A nanobody against a HicA family toxin

The surface this nanobody covered combined exposed beta strands, a loop and a neighboring helical patch. It belonged to an addiction module toxin of the HicA family from the Terrabacteria group. None of these binders was made or assayed: structures and binding effects alike were predictions.

Target sequence, possibly a single domain: MLLTVVIQLNQLLKLSKLLYESISGKQLCKIVEQKGWVVRRITGSHHIYENPESEQILSIPVHRNQDLKIGTLKALMKIAQLSEEDLL

Starting nanobody: EVQLVESGGGLVQPGGSLRLSCTTSTSVSGLQETGWYRQAPGKQRELVASILSDGSKTYADSMKGRFTISRDNARNTVFLEMNNLTTEDTAVYYCNAILEVTPLSSKNYWGQGTQVTVSS

Backbone model:
Amino acid sequence: MLLTVVIQLNQLLKLSKLLYESISGKQLCKIVEQKGWVVRRITGSHHIYENPESEQILSIPVHRNQDLKIGTLKALMKIAQLSEEDLL
Amino acid sequence: EVQLVESGGGLVQPGGSLRLSCTTSTSVSGLQETGWYRQAPGKQRELVASILSDGSKTYADSMKGRFTISRDNARNTVFLEMNNLTTEDTAVYYCNAILEVTPLSSKNYWGQGTQVTVSS
Repeated sequence: MLLTVVIQLNQLLKLSKLLYESISGKQLCKIVEQKGWVVRRITGSHHIYENPESEQILSIPVHRNQDLKIGTLKALMKIAQLSEEDLL
Repeated sequence: EVQLVESGGGLVQPGGSLRLSCTTSTSVSGLQETGWYRQAPGKQRELVASILSDGSKTYADSMKGRFTISRDNARNTVFLEMNNLTTEDTAVYYCNAILEVTPLSSKNYWGQGTQVTVSS
């Protein structure tokens, strides 16, 4: 019981930091690939992803290891149906 | 909402030719990408050819030289000319379009497909 609460509190702390911190487009590409998205093409800086289970096409800006703006990350997560937990 | 209507499929002898047409309900030049995919029985759907909004074209390696994609922006139509057909080209051919919704999101649209049968 106590160890489970500590683990849950650590998970919640990590999730709360993701409200204010971002990840790179490169890291997000790896995450969406794990969720079944497949790269269709790369156009300029954008990596274009499709998923057989979605009618949506996801366009992820990738600039080396530069983090996405947090608003851009949140928009992409909504399109890809990702939770903050999926980023951990 | 983009609607896609394919036509031009049918039965053809080996070595023959067909021209597929796909009429879109919106401006073809305003679509991020349009193209053709095919699916043979028991196989996964595969790219045949596509054309981007800037006019650049992509062909699957096995179709290069035999198939030609083109578009007529005035008629909102994309064409696939198929020459020197073989029985391996037998499949349902689907028109595909991608409409940009935001700079981060596009929507994928499919027609209902048109059957191409190559039979001796």

Numbering runs sequentially along each chain, not by an antibody scheme. Mutations were always in the binder, and their contact partners below are target residues. Each mutant was compared with the baseline, the best design up to then.

The first mutant changed I to Q at position 98, S to G at 105 and S to R at 106, all in CDR3. I98 had rested against R40 and I57, S105 had hydrogen-bonded to Q56 and touched I79, and S106 had paired backbones with I57. This was probably a much worse binder. No reliable complex emerged, so the cause stayed open.

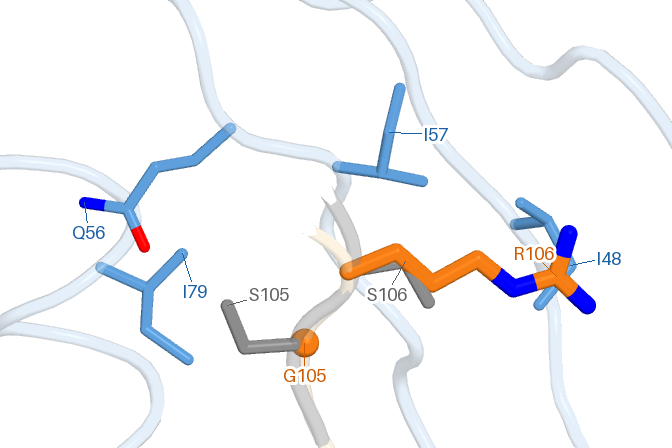
S to R at 106 and S to G at 105 near target Q56, I57 and I79, with old side chains gray, new ones orange and target residues blue. Each close-up shows one of several predicted models, with close polar atoms joined by dashes; the text follows the consensus of the predictions, so the two can differ.

Next came E to Y at position 33, L to D at 52 and P to S at 103. E33 had formed salt bridges with R40 and R41, L52 had grazed R41, and P103 had a backbone hydrogen bond to S59. The combination was predicted to be strongly unfavorable for binding. Its placement was uncertain, though removing the charge that paired with both arginines plausibly contributed.

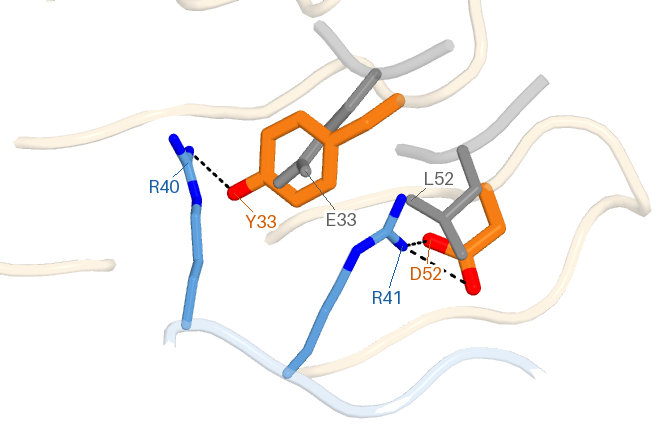
E to Y at 33 and L to D at 52, with target R40 and R41.

Another mutant combined I to L at position 98 with N to S at 108. I98 had contacted R40 and I57, while N108 had paired backbones with E55 and leaned on I57. Predicted affinity climbed, and this became the baseline. The contacts were unchanged and did not explain the gain.

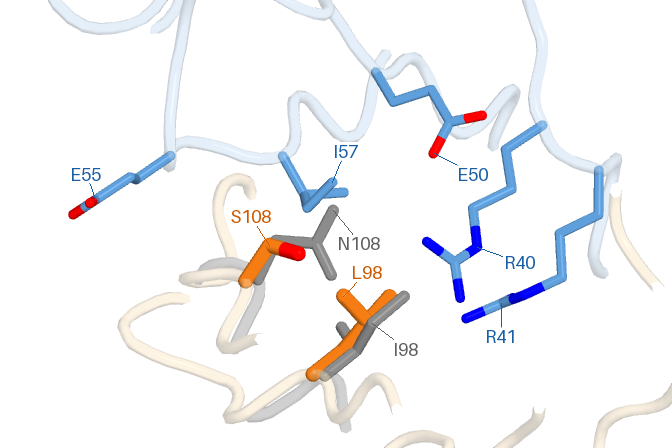
N to S at 108 and I to L at 98, with target R40, E55 and I57.

Then came T to V at position 34, K to T at 57 and K to I at 107. Only K107 had a steady partner, E55, through a salt bridge. This was probably a neutral change, and it was not kept. I107 merely brushed E55 and Q56, suggesting the bridge was dispensable.

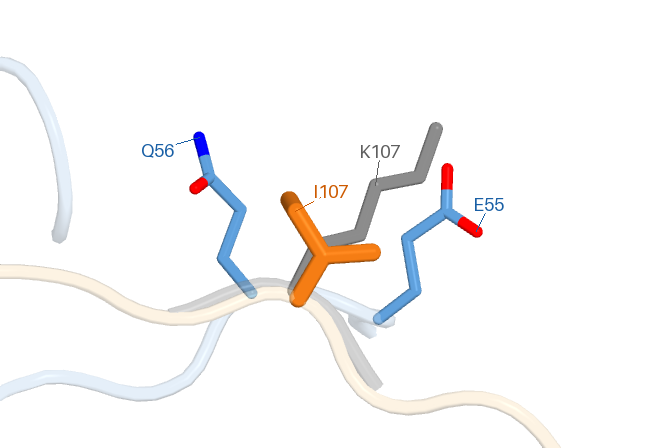
K to I at 107, with target E55 and Q56.

The next mutant carried Q to E at position 32, K to T at 57 and E to R at 100. Q32 had just reached R41; the others had no steady contact. The set was predicted to favor binding and became the baseline. E32 formed a salt bridge with R41, which may have outweighed placing the positive R100 near that same arginine. T57 stayed clear of the target.

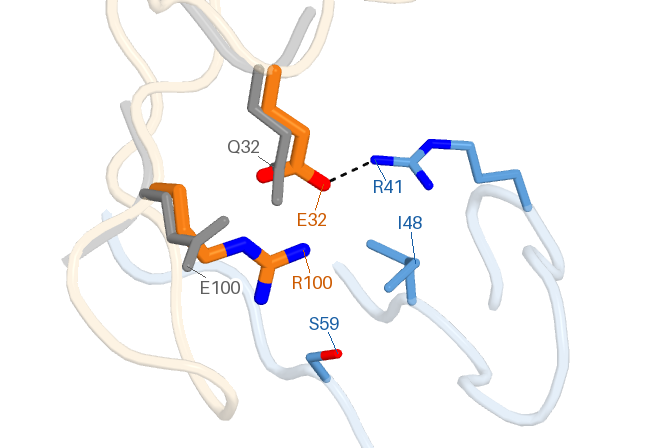
Q to E at 32 and E to R at 100, with target R41, I48 and S59.

T to V at position 34 and K to I at 107 returned, with S to R at 105. T34 had no steady partner, K107 had bridged to E55, and S105 by now contacted only I79. Modelled affinity rose, giving a new baseline. R105 hydrogen-bonded to Q56 while lying against I79, as suits a long chain with a polar tip, and P103 regained its bond to S59. R105 was the likeliest contributor, since the other two mutations had appeared in a neutral mutant, albeit on an earlier baseline.

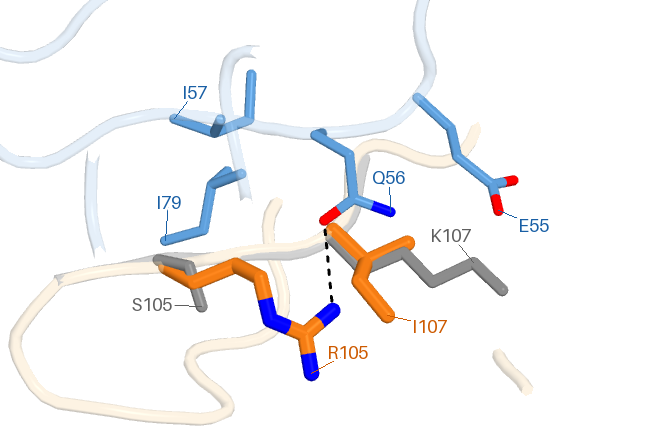
S to R at 105 and K to I at 107, with target E55, Q56 and I79.

Next were L to Y at position 98, R to H at 105 and S to Y at 106. L98 had contacted R40 and I57, R105 Q56 and I79, and S106 I57. The result was probably a far weaker binder. Y98 added hydrogen bonds to R40 and E50, but binder residues E32, L52 and N96 lost contacts with the arginines. The rings may have crowded the interface.

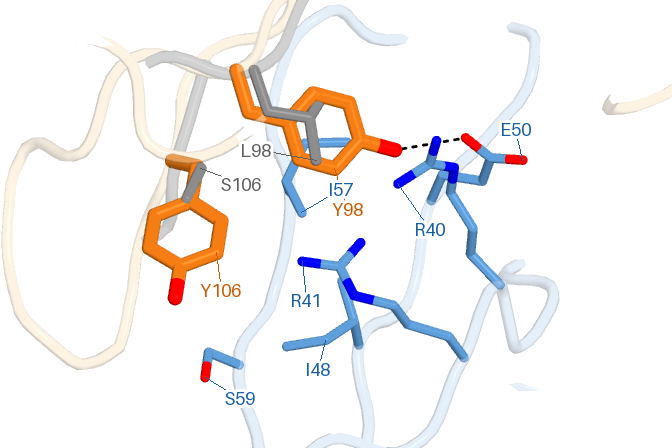
L to Y at 98 and S to Y at 106, with target R40, E50 and I57.

Another mutant made G to S at position 30, R to S at 105 and S to N at 108. G30 had no steady contact, R105 had engaged Q56 and I79, and S108 had met E55 and I57. Together they were computed to be unfavorable for binding. S105 kept I79 but missed Q56, and P103 lost its bond to S59, both possible costs.

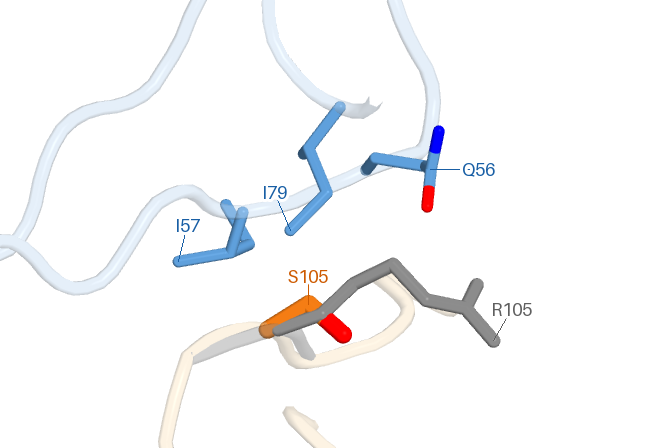
R to S at 105, with target Q56, I57 and I79.

G to S at position 30 and S to N at 108 were then tried without changing the binder's R105. Of the two old residues, only S108 had touched the target, at E55 and I57. Expected affinity slipped. N108 kept both contacts, leaving the loss unexplained, but the previous decline could no longer be pinned on position 105 alone.

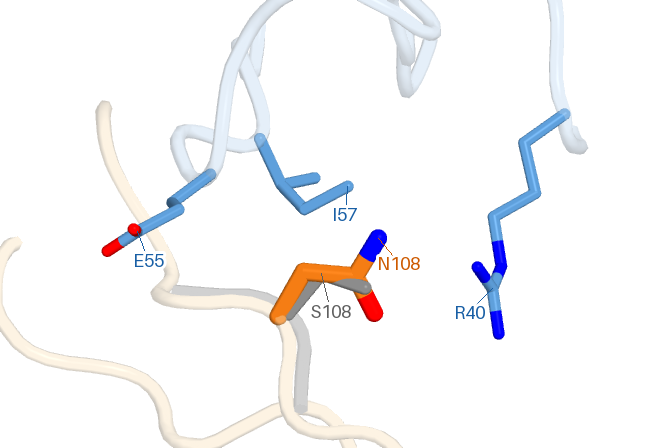
S to N at 108, with target R40, E55 and I57.

The following mutant had L to F at position 52, N to L at 96 and I to T at 107. L52 had rested on R41, N96 had hydrogen-bonded to R40, and I107 had skimmed E55 and I57. It was probably a much poorer binder. F52 still met R41 and T107 remained peripheral, but leucine at 96 could not hydrogen-bond to R40, and the binder's L98 lost R40 too. A weakened hold on that arginine was a plausible cause.

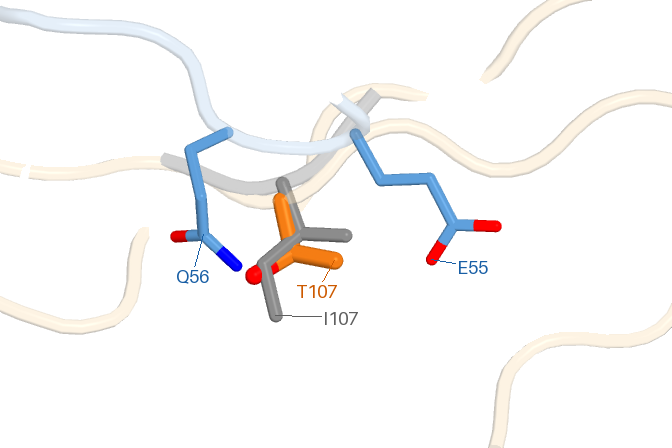
I to T at 107, with target E55 and Q56.

Then came T to S at position 58, V to A at 101 and R to T at 105. Only R105 had steady partners, Q56 and I79. The set was predicted to be neutral for binding and was not adopted. T105 kept I79 and hydrogen-bonded to the I57 backbone, while the binder's Y37 gained contacts with R40 and E50, perhaps compensating for Q56.

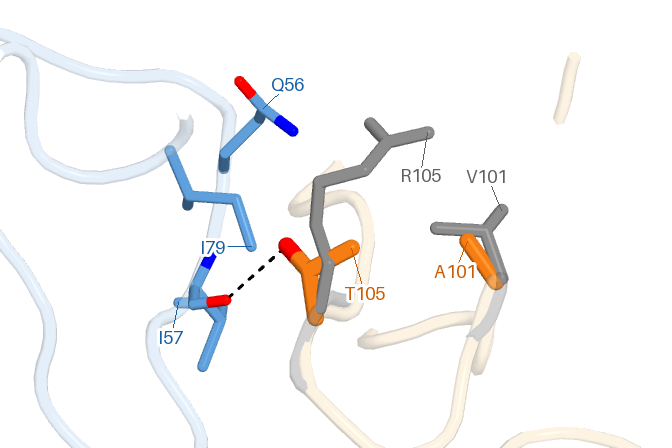
R to T at 105 and V to A at 101, with target Q56, I57 and I79.

L to F at position 98 was paired with R to F at 105. L98 had lain against R40 and I57, and R105 against Q56 and I79. Predicted affinity fell sharply. The rings retained only the isoleucine contacts, and the binder's N96 lost its bond to R40. Added hydrophobic bulk apparently could not replace the polar contacts.

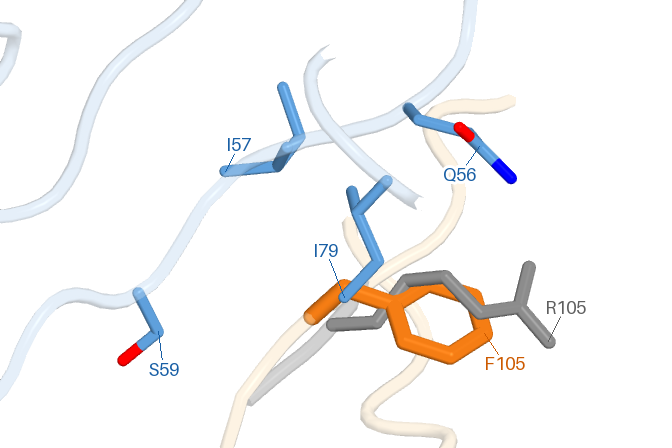
R to F at 105, with target Q56, I57 and I79.

Another mutant took E to Q at position 33, L to N at 104 and R to S at 105. E33 had bridged both arginines, and R105 had reached Q56 and I79. L104 had paired backbones with S59 and nestled against P61, T72 and L76. This was probably a far worse binder. No dependable binding arrangement was found, perhaps because a charged anchor and a hydrophobic one disappeared together.

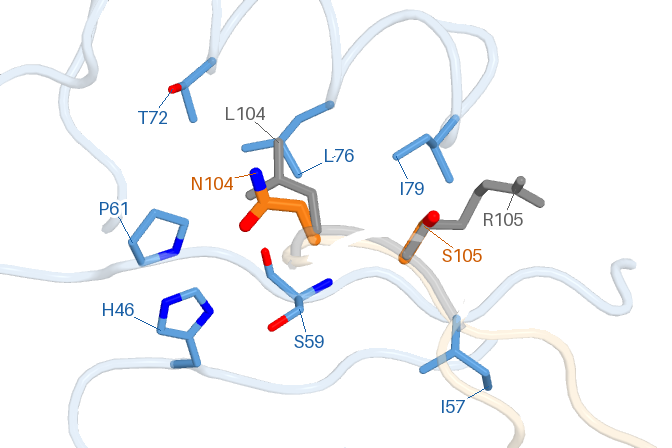
L to N at 104 and R to S at 105, overlaid on the earlier design's pose, with target P61, T72, L76 and I79.

R to W at position 105 came with S to V at 106. R105 had contacted Q56 and I79, and S106 had paired backbones with I57. The pair was modelled as highly unfavorable for binding. W105 left I79 and only grazed Q56, while V106 and P103 lost their backbone bonds, suggesting that CDR3 had lifted from the target strand.

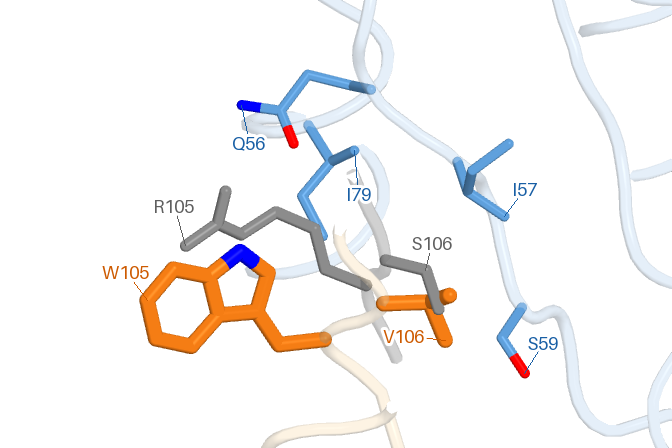
S to V at 106 and R to W at 105, with target Q56, I57, S59 and I79.

Next came L to V at position 104, S to L at 106 and S to R at 108. These residues had paired backbones with S59, I57 and E55, respectively, and L104 had covered P61, T72 and L76. Computed affinity dropped steeply. Of that patch, the shorter V104 reached only L76. R108 bridged to E50 but lost E55 and sat near the like-charged R40, while binder residues E32, N96 and L98 lost arginine contacts. Poorer filling and repulsion may both have mattered.

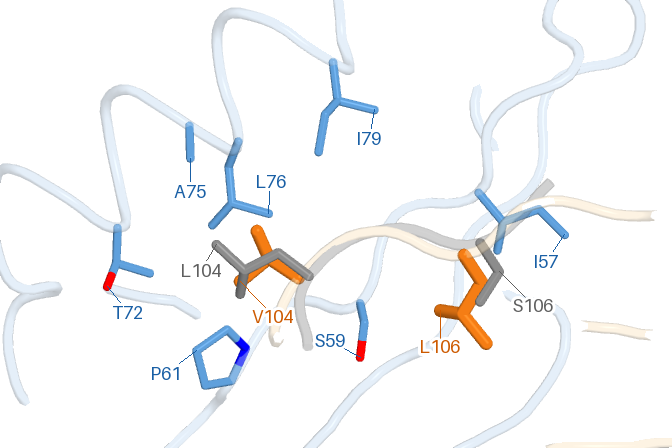
L to V at 104 and S to L at 106, with target I57, P61, T72 and L76.

A further mutant introduced E to W at position 33, P to Y at 103 and R to Y at 105. E33 had bridged R40 and R41, P103 had bonded to S59, and R105 had met Q56 and I79. It was probably a much weaker binder. W33 lay against the arginines without balancing their charge, a likely cost. Y103 bonded to T72 instead of S59, and Y105 touched Q56 and I79 without a hydrogen bond.

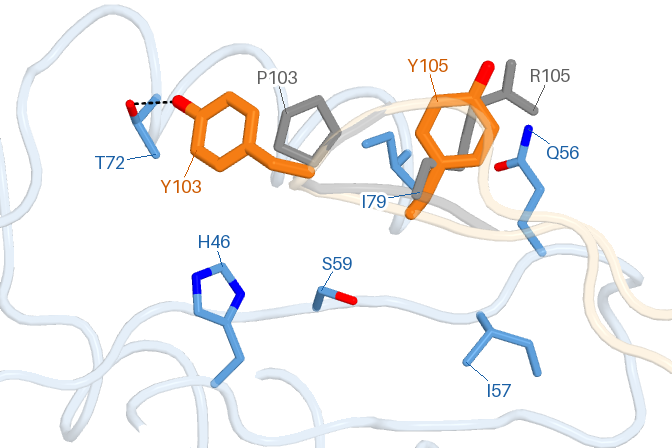
R to Y at 105 and P to Y at 103, with target Q56, S59, T72 and I79.

The best design carried Q to E at position 32, T to V at 34, K to T at 57, I to L at 98, E to R at 100, S to R at 105, K to I at 107 and N to S at 108. Its interface was confidently modelled, and it was predicted to bind far better than the start.

Final nanobody: EVQLVESGGGLVQPGGSLRLSCTTSTSVSGLEEVGWYRQAPGKQRELVASILSDGSTTYADSMKGRFTISRDNARNTVFLEMNNLTTEDTAVYYCNALLRVTPLRSISYWGQGTQVTVSS

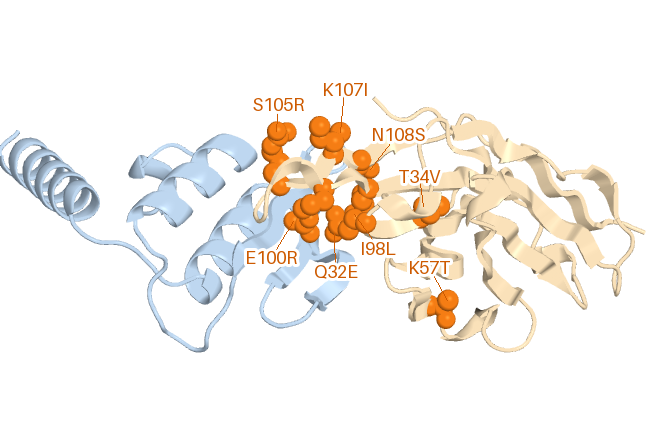
The final complex, target pale blue and binder pale orange, with side chains differing from the start as orange spheres.

No mutation was tested alone, so the lessons remained inferences. Facing target R40 and R41, the predictions favored acids at binder positions 32 and 33, a hydrogen-bonding asparagine at 96 and leucine at 98. Along target E55, I57 and S59, they favored backbone pairing, with small serines at binder positions 106 and 108. The target's P61, T72 and L76 patch suited leucine at binder position 104. Position 105, beside target Q56 and I79, suited arginine or threonine, while 107 needed no charge. The predictions argued against removing the acid at 33, shrinking 104, enlarging 106 or 108, and putting aromatic rings at 98 or 105.